Our target was a bacterial response regulator with CheY-like receiver, AAA-type ATPase and DNA-binding domains.

Target sequence, possibly a single domain: MAKIVIVDDSNADLKLMESILTSGSHTVTALNDPTLAEERIASEKPDLVMLDVVMPAKNGYEVLRGLKRNPVTKDLPVVLVSSKAADTDVRWGLRQGASEYITKPYTAEQVLAAVRKVVG

Starting nanobody, numbered sequentially along the chain: EVQLLESGGGLVQPGGSLRLSCAASGFTISHSRMSWVRQAPGKGPEWVSAIRAYSGRTDYADSVKGRFTISRDNSKNTLYLQMNSLRAEDTAVYYCAKSRGARRGEYDYRGQGTLVTVSS

Backbone model:
């Protein structure tokens, strides 16, 4: 069981991810607004952040950079979630400090396995 | 500038106990997932135990459950491994490891290690 924050500006994707994670007995806080994500993550102090990449108002890499600049959040694990599935996209995300990278579309098994791999 | 300095290893008889310490500098250990990893002579590294950022939840490899206890003292920025009921197969160099949340770099930083020898 882990405390997880998910960030995705798509309400449909948030509900899907939340459903998967709660089925694995995780506690989930869902954030629809990426511009508020860094502040909420710092206060929530989750075990893991699931962070969508493509978000027009503030993309996942901008959020990730902000988390890495803050001493409170810079060491929290972040799993990137994205439809961008090229090997170069995945390598770039990991190079930016993400713990894992999940491509869309994903399965419940893929999500839950990534959580176990990152948090134990 | 992250530094991890392990100490407390030594020679001990089977059934004995040791407490390992890992002094951390350059970061706050309670903000990061911390691990103990060991490497026996001629073998690859083996994960032993981890403690989660903030929550302090602990996880153990099956081979050490019930015998080893990971803990931290945040006021001293120090990680510990209490090892009880030691066995010959616990002989290894023990490393303290820090993850920055990247799955590939689960052990982004590692100390020089401290040798534990369990021998009659």
């Amino acid at each position: 069981m882990a405390k997880i924050v998910i960030v995705d500006d798509s309400n449909a994707d948030l509900k899907l991810m939340e459903s998967i994670l709660t089925s694995g007995s995780h506690t989930v806080t869902a954030l629809n607004d990426p511009t508020l994500a860094e502040e909420r993550i710092a206060s929530e102090k989750p075990d893991l952040v699931m962070l969508d990449v493509v978000m027009p108002a503030k993309n996942g890499y901008e959020v990730l950079r902000g988390l890495k600049r803050n001493p409170v959040t810079k060491d929290l694990p972040v799993v990137l979630v994205s439809s961008k599935a090229a090997d170069t996209d995945v390598r770039w995300g990991l190079r930016q400090g993400a713990s894992e990278y999940i491509t869309k579309p994903y399965t419940a098994e893929q999500v839950l396995a990534a959580v176990r791999k990152v948090v134990g | 500038e992250v530094q991890l300095l392990e100490s407390g290893g030594g020679l001990v008889q089977p059934g004995g106990s040791l407490r390992l310490s890992c002094a951390a500098s350059g970061f706050t250990i309670s903000h990061s997932r911390m691990s103990w990893v060991r490497q026996a002579p001629g073998k690859g590294p083996e994960w032993v135990s981890a403690i989660r950022a903030y929550s302090g939840r602990t996880d153990y490899a099956d081979s050490v459950k019930g015998r080893f206890t990971i803990s931290r003292d945040n006021s001293k920025n120090t990680l510990y491994l209490q090892m009880n009921s030691l066995r010959a197969e616990d002989t290894a160099v023990y490393y303290c490891a820090k993850s920055r949340g990247a799955r590939r770099g689960e052990y982004d930083y590692r100390g020089q290690g401290t040798l534990v020898t369990v021998s009659s």

All structures and binding effects here came from computation, not experiment.

## Round 1: Ala102Gly

We began in the binder's CDR3 with Ala102Gly, where alanine only grazed target Ser99. Due to this substitution, the predicted interaction was greatly reinforced, and the variant became our working design.

Glycine itself touched little, but binder Gly101 and Arg33 gained hydrogen bonds to the backbones of target Asp75 and Val118, respectively. Losing the methyl group probably helped this version of the loop settle against the target.

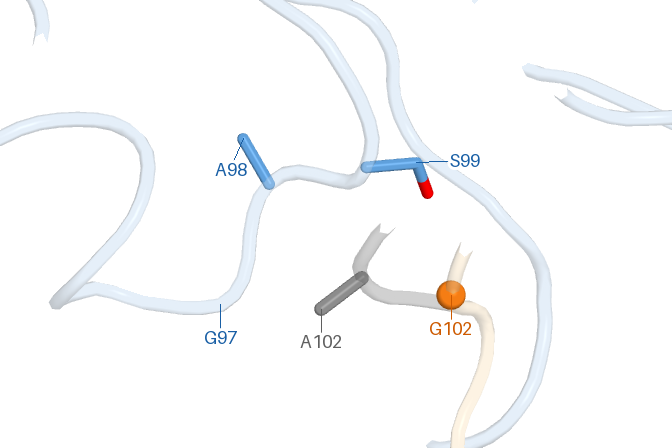
Ala102Gly is shown near target Gly97, Ala98 and Ser99, with the old side chain gray, the new one orange and target residues blue. Dashes in these pictures mark polar contacts in a single prediction; the text goes by what most predictions agree on, which may be fewer bonds.

## Round 2: Tyr54Leu, Lys98Val, Ser99Arg

Next came Tyr54Leu, Lys98Val and Ser99Arg. The CDR2 tyrosine had rested against target Lys45, Val72 and Leu76 and hydrogen-bonded to the Val72 backbone. The lysine had formed a salt bridge with target Asp75, which the serine brushed. Once this variant was considered, expected binding fell far below the working design's.

Leucine kept only target Lys45, and valine made no lasting contact. Arginine's new hydrogen bonds to the target backbone at Val118 and Val119 apparently could not compensate.

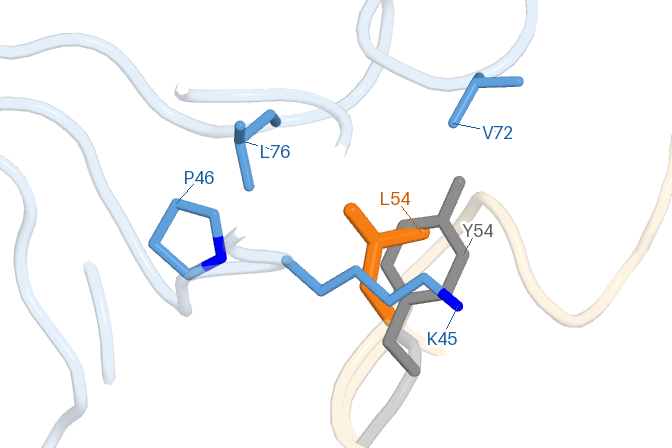
Tyr54Leu is shown beside target Lys45, Val72 and Leu76.

## Round 3: Arg52Gln

Arg52Gln replaced a CDR2 arginine that formed a salt bridge with target Asp47 and a hydrogen bond to the backbone of target Met1. The predicted effect was reduced target engagement.

Glutamine merely skimmed target Asp47 and Val119. It likely lacked both the charge and the reach to do arginine's job.

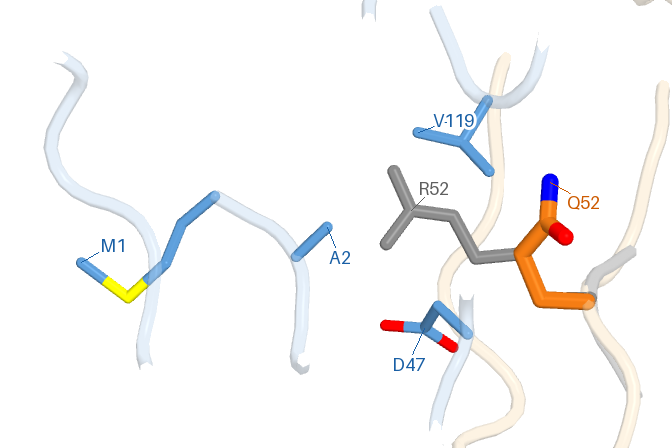
Arg52Gln is shown with target Met1, Asp47 and Val119.

## Round 4: Tyr107Phe

Tyr107Phe removed the hydroxyl from a CDR3 residue that had no persistent contact with the target. Due to this substitution, the modelled interaction was undermined.

Phenylalanine made no persistent contact either, so the contacts did not explain the loss.

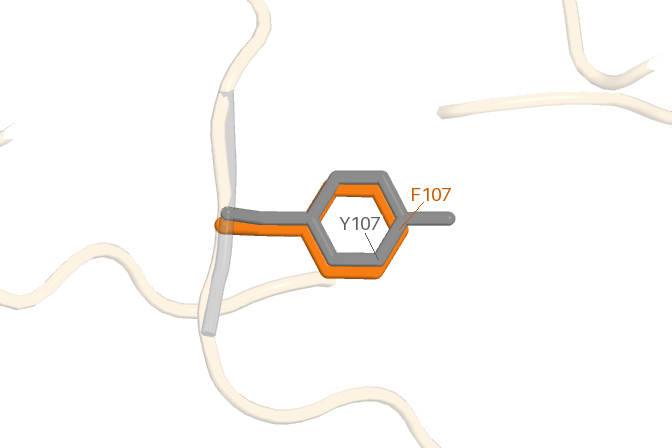
Tyr107Phe is shown with no target residue near enough to draw.

## Round 5: Arg52Lys

Arg52Lys put a different positive side chain where arginine had held target Asp47 and Met1. With this variant, binding was expected to decrease relative to the working design.

Lysine lay against target Asp47 and Val119 and bonded to the Val119 backbone, but the salt bridge and the Met1 bond were gone. Charge alone seemed insufficient: arginine's broad guanidinium group can serve several partners at once.

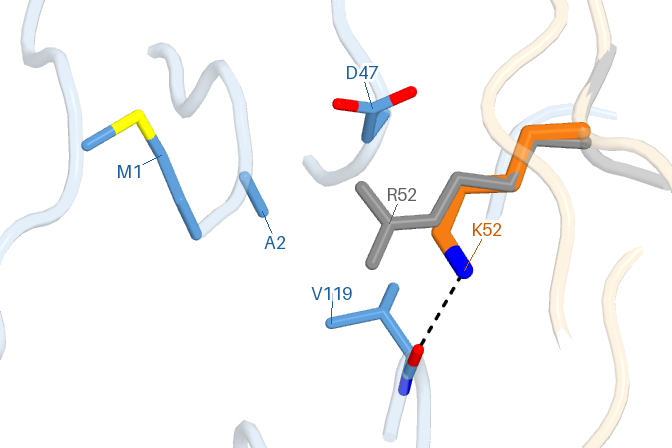
Arg52Lys appears among target Met1, Asp47 and Val119.

## Round 6: Arg52Gln, Gly101Asn, Asp108Glu

Here Arg52Gln returned, alongside Gly101Asn and Asp108Glu. The arginine had engaged target Asp47 and Met1, the glycine's backbone had bonded to target Asp75 and Ser99, and the aspartate had no regular partner. The computed effect was sharply reduced engagement.

The binder shifted. Glutamine bonded to the backbone of target Val119, asparagine met target Gly97 and Ser99, and glutamate sat near the like charge of target Asp75. Losing arginine, already costly alone, probably contributed, perhaps compounded by repulsion.

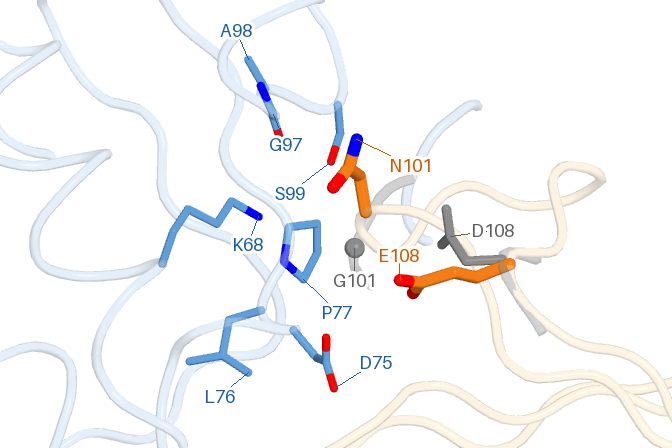
Gly101Asn and Asp108Glu are shown with target Lys68, Asp75, Gly97 and Ser99.

## Round 7: Gly102Glu

Gly102Glu placed a long, acidic side chain where glycine had lightly touched target Ser99 and Val118. Due to this change, the predicted interaction was severely undermined.

Glutamate leaned on target Gly97, while binder His31, Arg33 and Arg104 lost contacts with target Val72, Val118 and Lys117, respectively. Making room for it probably disturbed how the loops sat.

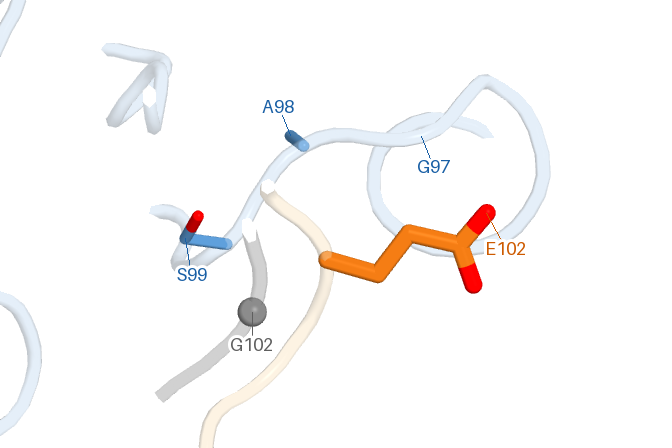
Gly102Glu appears beside target Gly97, Ala98 and Ser99.

## Round 8: Tyr54Ser, Lys98Ala, Arg103Gln

This round combined Tyr54Ser, Lys98Ala and Arg103Gln. The tyrosine had covered the target's Val72 patch, the lysine had paired with target Asp75, and the arginine with target Glu100. Once this variant was modelled, binding was expected to drop steeply.

No reliable binding arrangement emerged. Removing an aromatic anchor together with salt bridges was plausibly too much, though we could not apportion the loss.

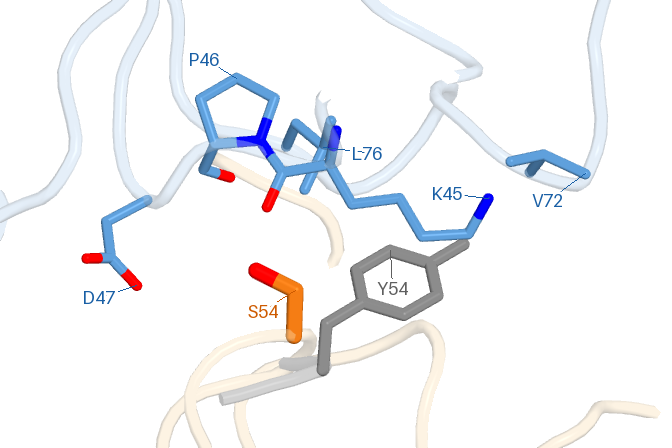
Tyr54Ser is overlaid on the working design's pose, near target Lys45, Val72 and Leu76.

## Round 9: Ser55His

Back in CDR2, Ser55His enlarged a residue that hydrogen-bonded to target Asp47. Its predicted effect was weaker engagement than in the working design.

Histidine kept that bond and also pressed against Asp47, but binder Arg52 lost its own packing there. The ring may have crowded the arginine.

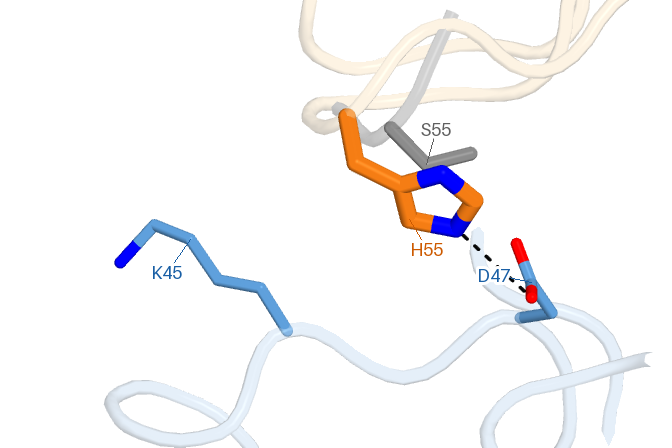
Ser55His is shown with target Lys45 and Asp47.

## Round 10: Ala53Gly, Arg100Ser, Gly102Ala

Then came Ala53Gly, Arg100Ser and Gly102Ala. The alanine had grazed target Asp47 and Leu76, the arginine's backbone had bonded to target Lys68, and the glycine had brushed target Ser99 and Val118. These substitutions left the predicted interaction essentially undisturbed, and the working design stayed as it was.

Serine hydrogen-bonded to target Asp75, and binder Arg103 and Arg104 gained contacts. Those gains may have offset the return of alanine at position 102.

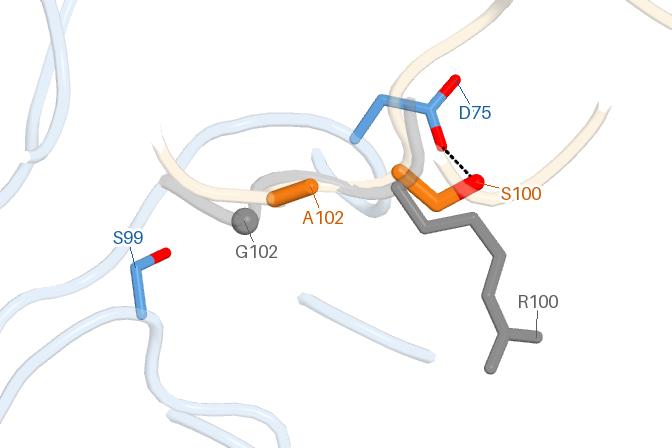
Arg100Ser and Gly102Ala appear with target Asp75 and Ser99.

## Round 11: Ser32Ala, Arg100Lys, Gly101Asn

Ser32Ala in CDR1 arrived with Arg100Lys and Gly101Asn. The serine had hydrogen-bonded to target Asp75. Through their backbones, the arginine had bonded to target Lys68 and the glycine to target Asp75 and Ser99. Once this variant was considered, binding was expected to increase, and it became the working design.

Alanine still lay against target Asp75, and lysine had no stable partner. Asparagine kept the bond to target Ser99 and added others to Lys68 and the Gly97 backbone, while binder Arg103 settled onto target Ser99. The amide, both donor and acceptor, plausibly suited this polar patch, but no variant isolated its contribution.

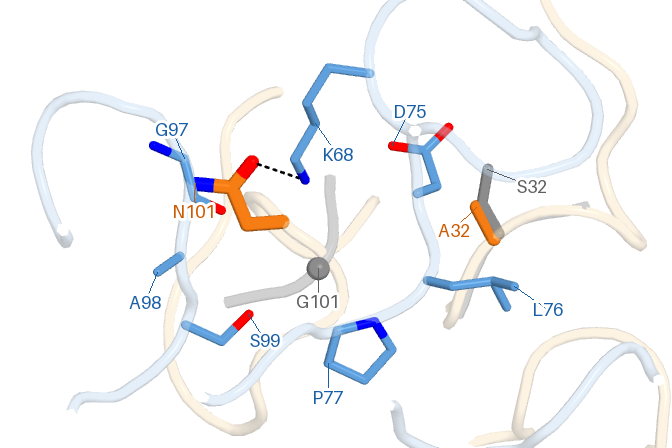
Gly101Asn and Ser32Ala are shown with target Lys68, Asp75, Gly97 and Ser99.

## Round 12: Ser55Val, Lys98His, Arg103Ser

Ser55Val, Lys98His and Arg103Ser replaced polar partners of target Asp47, Asp75 and Glu100, respectively. The predicted effect on engagement was a large reduction.

The binder could not be placed with confidence. A likely reason was that valine has no hydroxyl, histidine is mostly neutral, and serine is short and uncharged, leaving those acidic residues poorly matched.

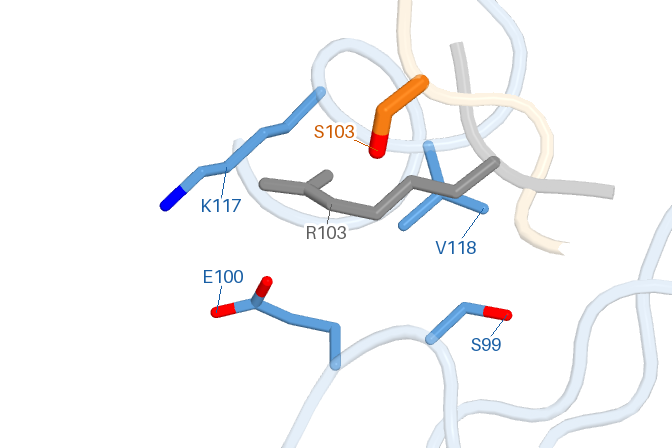
Arg103Ser is overlaid on the working design's pose, near target Ser99, Glu100 and Lys117.

## Round 13: Arg52Lys, Asn101Asp, Arg103Tyr

Arg52Lys, Asn101Asp and Arg103Tyr followed. Binder Arg52 had held target Met1 and Asp47; Asn101 had met target Lys68, Gly97 and Ser99; and Arg103 had touched target Ser99, Glu100 and Lys117. Due to these substitutions, the computed interaction was badly undermined.

There was no trustworthy complex to inspect. Lysine at position 52 had already hurt alone, and removing positive charge from CDR3 while adding an acid may have deepened the loss.

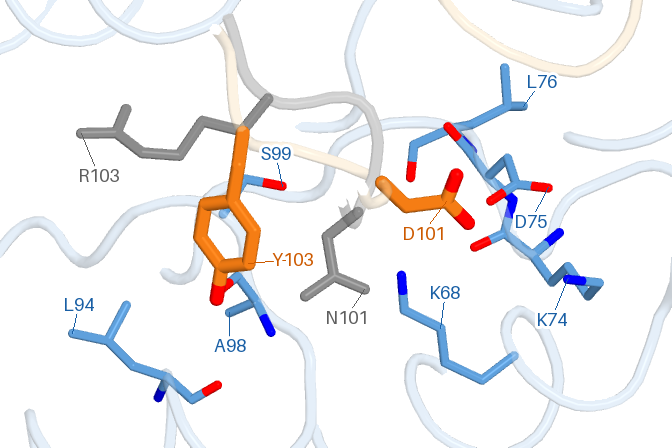
Arg103Tyr and Asn101Asp are laid onto the working design's pose, with target Lys68, Asp75 and Ser99.

## Round 14: Tyr54Val

Tyr54Val changed only the residue spanning target Lys45, Val72 and Leu76. With this variant, binding was expected to fall far below that of the working design.

No convincing bound structure remained. Hydrophobicity alone was apparently inadequate, since valine offered neither the ring's broad surface nor a hydroxyl for hydrogen bonding.

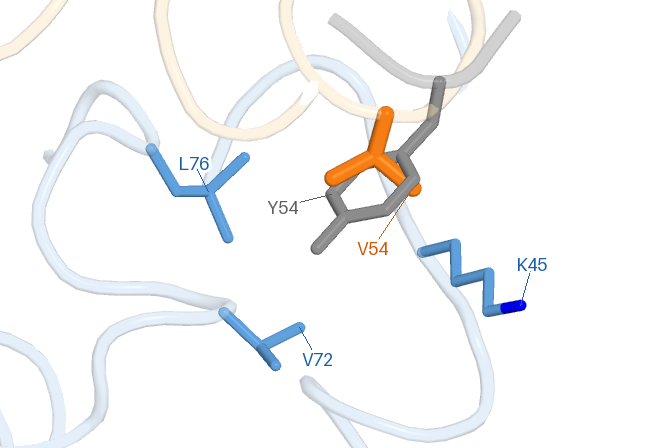
Tyr54Val is shown beside target Lys45, Val72 and Leu76.

## Round 15: Ala32Ser, Asn101Gly, Gly102Ala

Ala32Ser, Asn101Gly and Gly102Ala restored starting residues. The alanine and the glycine's backbone had contacted target Asp75, and the asparagine had reached target Lys68, Gly97 and Ser99. The modelled effect was much poorer engagement.

Serine regained its bond to target Asp75, but position 101 kept only target Ser99, and position 102 lost its backbone bond. Binder Arg103 and Arg104 also shed contacts, suggesting a looser fit along CDR3.

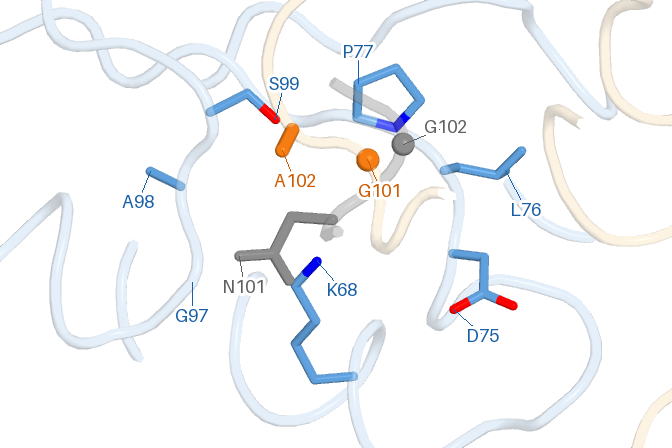
Asn101Gly and Gly102Ala appear with target Lys68, Asp75, Gly97 and Ser99.

## Round 16: Arg52Trp

Arg52Trp put a bulky aromatic in place of the partner of target Asp47 and Met1. Due to this substitution, the predicted interaction was greatly weakened.

Tryptophan rested against target Asp47 and Val119 without the salt bridge or hydrogen bond. Packing seemed a poor replacement for polar pairing beside a carboxylate.

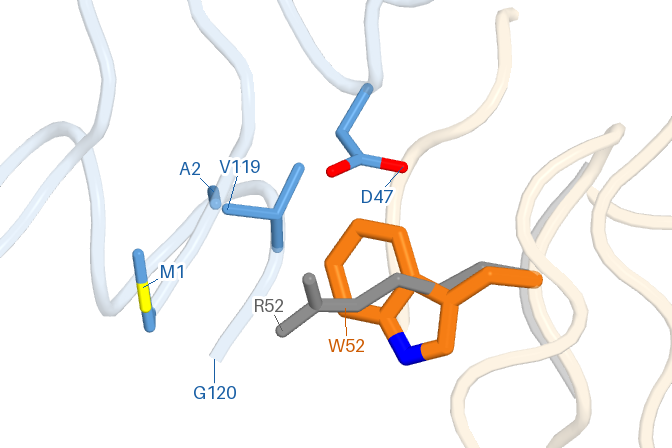
Arg52Trp is shown among target Met1, Asp47 and Val119.

## Round 17: Arg33Tyr, Asn101Gly, Gly102Ala

Arg33Tyr came with Asn101Gly and Gly102Ala. The arginine had bonded to the backbone of target Val119, the asparagine to target Lys68, Gly97 and Ser99, and the glycine to target Asp75. Once this variant was considered, expected binding decreased sharply.

Its placement on the target was uncertain. The same CDR3 reversions had featured in round 15's loss, so we could not single out Arg33Tyr.

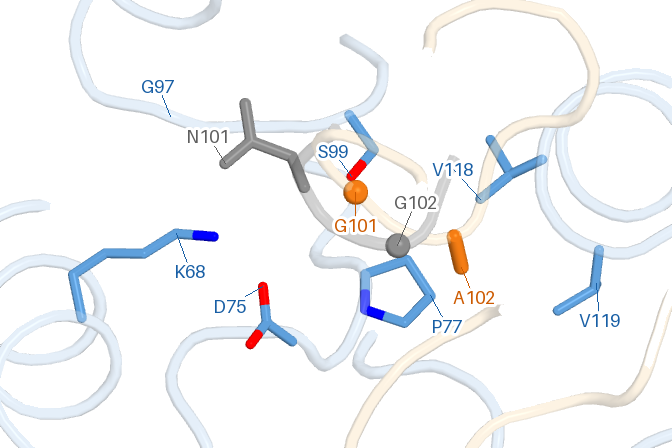
Asn101Gly and Gly102Ala are overlaid on the working design's pose, near target Lys68, Asp75, Ser99 and Val118.

## What the predictions favored

The best design overall came from round 11 and carried Ser32Ala, Arg100Lys, Gly101Asn and Ala102Gly. Its predicted binding was far better than the starting nanobody's, with a confidently modelled interface.

Its sequence was: EVQLLESGGGLVQPGGSLRLSCAASGFTISHARMSWVRQAPGKGPEWVSAIRAYSGRTDYADSVKGRFTISRDNSKNTLYLQMNSLRAEDTAVYYCAKSKNGRRGEYDYRGQGTLVTVSS

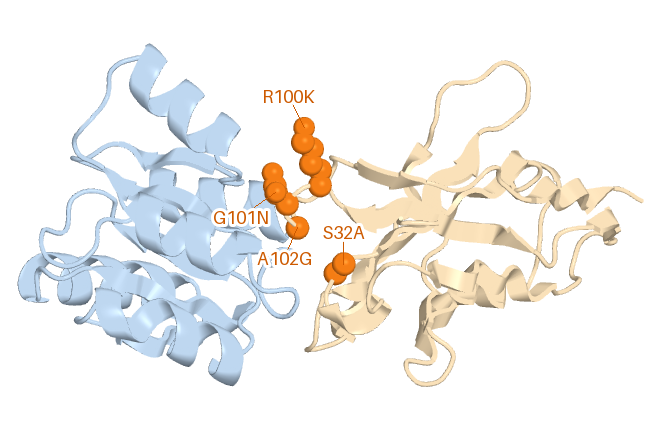
The whole final complex is shown with the target pale blue, the binder pale orange and side chains differing from the start as orange spheres.

So what did this target want from a binder? In CDR2, the predictions favored arginine at 52 for target Asp47 and Met1, tyrosine at 54 across target Lys45, Val72 and Leu76, and a small hydrogen-bonding serine at 55.

In CDR3, they favored glycine at 102, probably for a close backbone fit. They also supported asparagine at 101 for target Lys68 and Gly97, and positive side chains at 98 and 103 for target Asp75 and Glu100, although that evidence came only from combined substitutions. Binder Arg33 and Arg104 held the backbone near the end of the target chain.

The predictions argued against replacing binder Arg52, even with lysine, shrinking Tyr54, putting bulky residues at 55 or 102, or removing the hydroxyl of Tyr107. A new contact was seldom enough when established ones were lost along the way.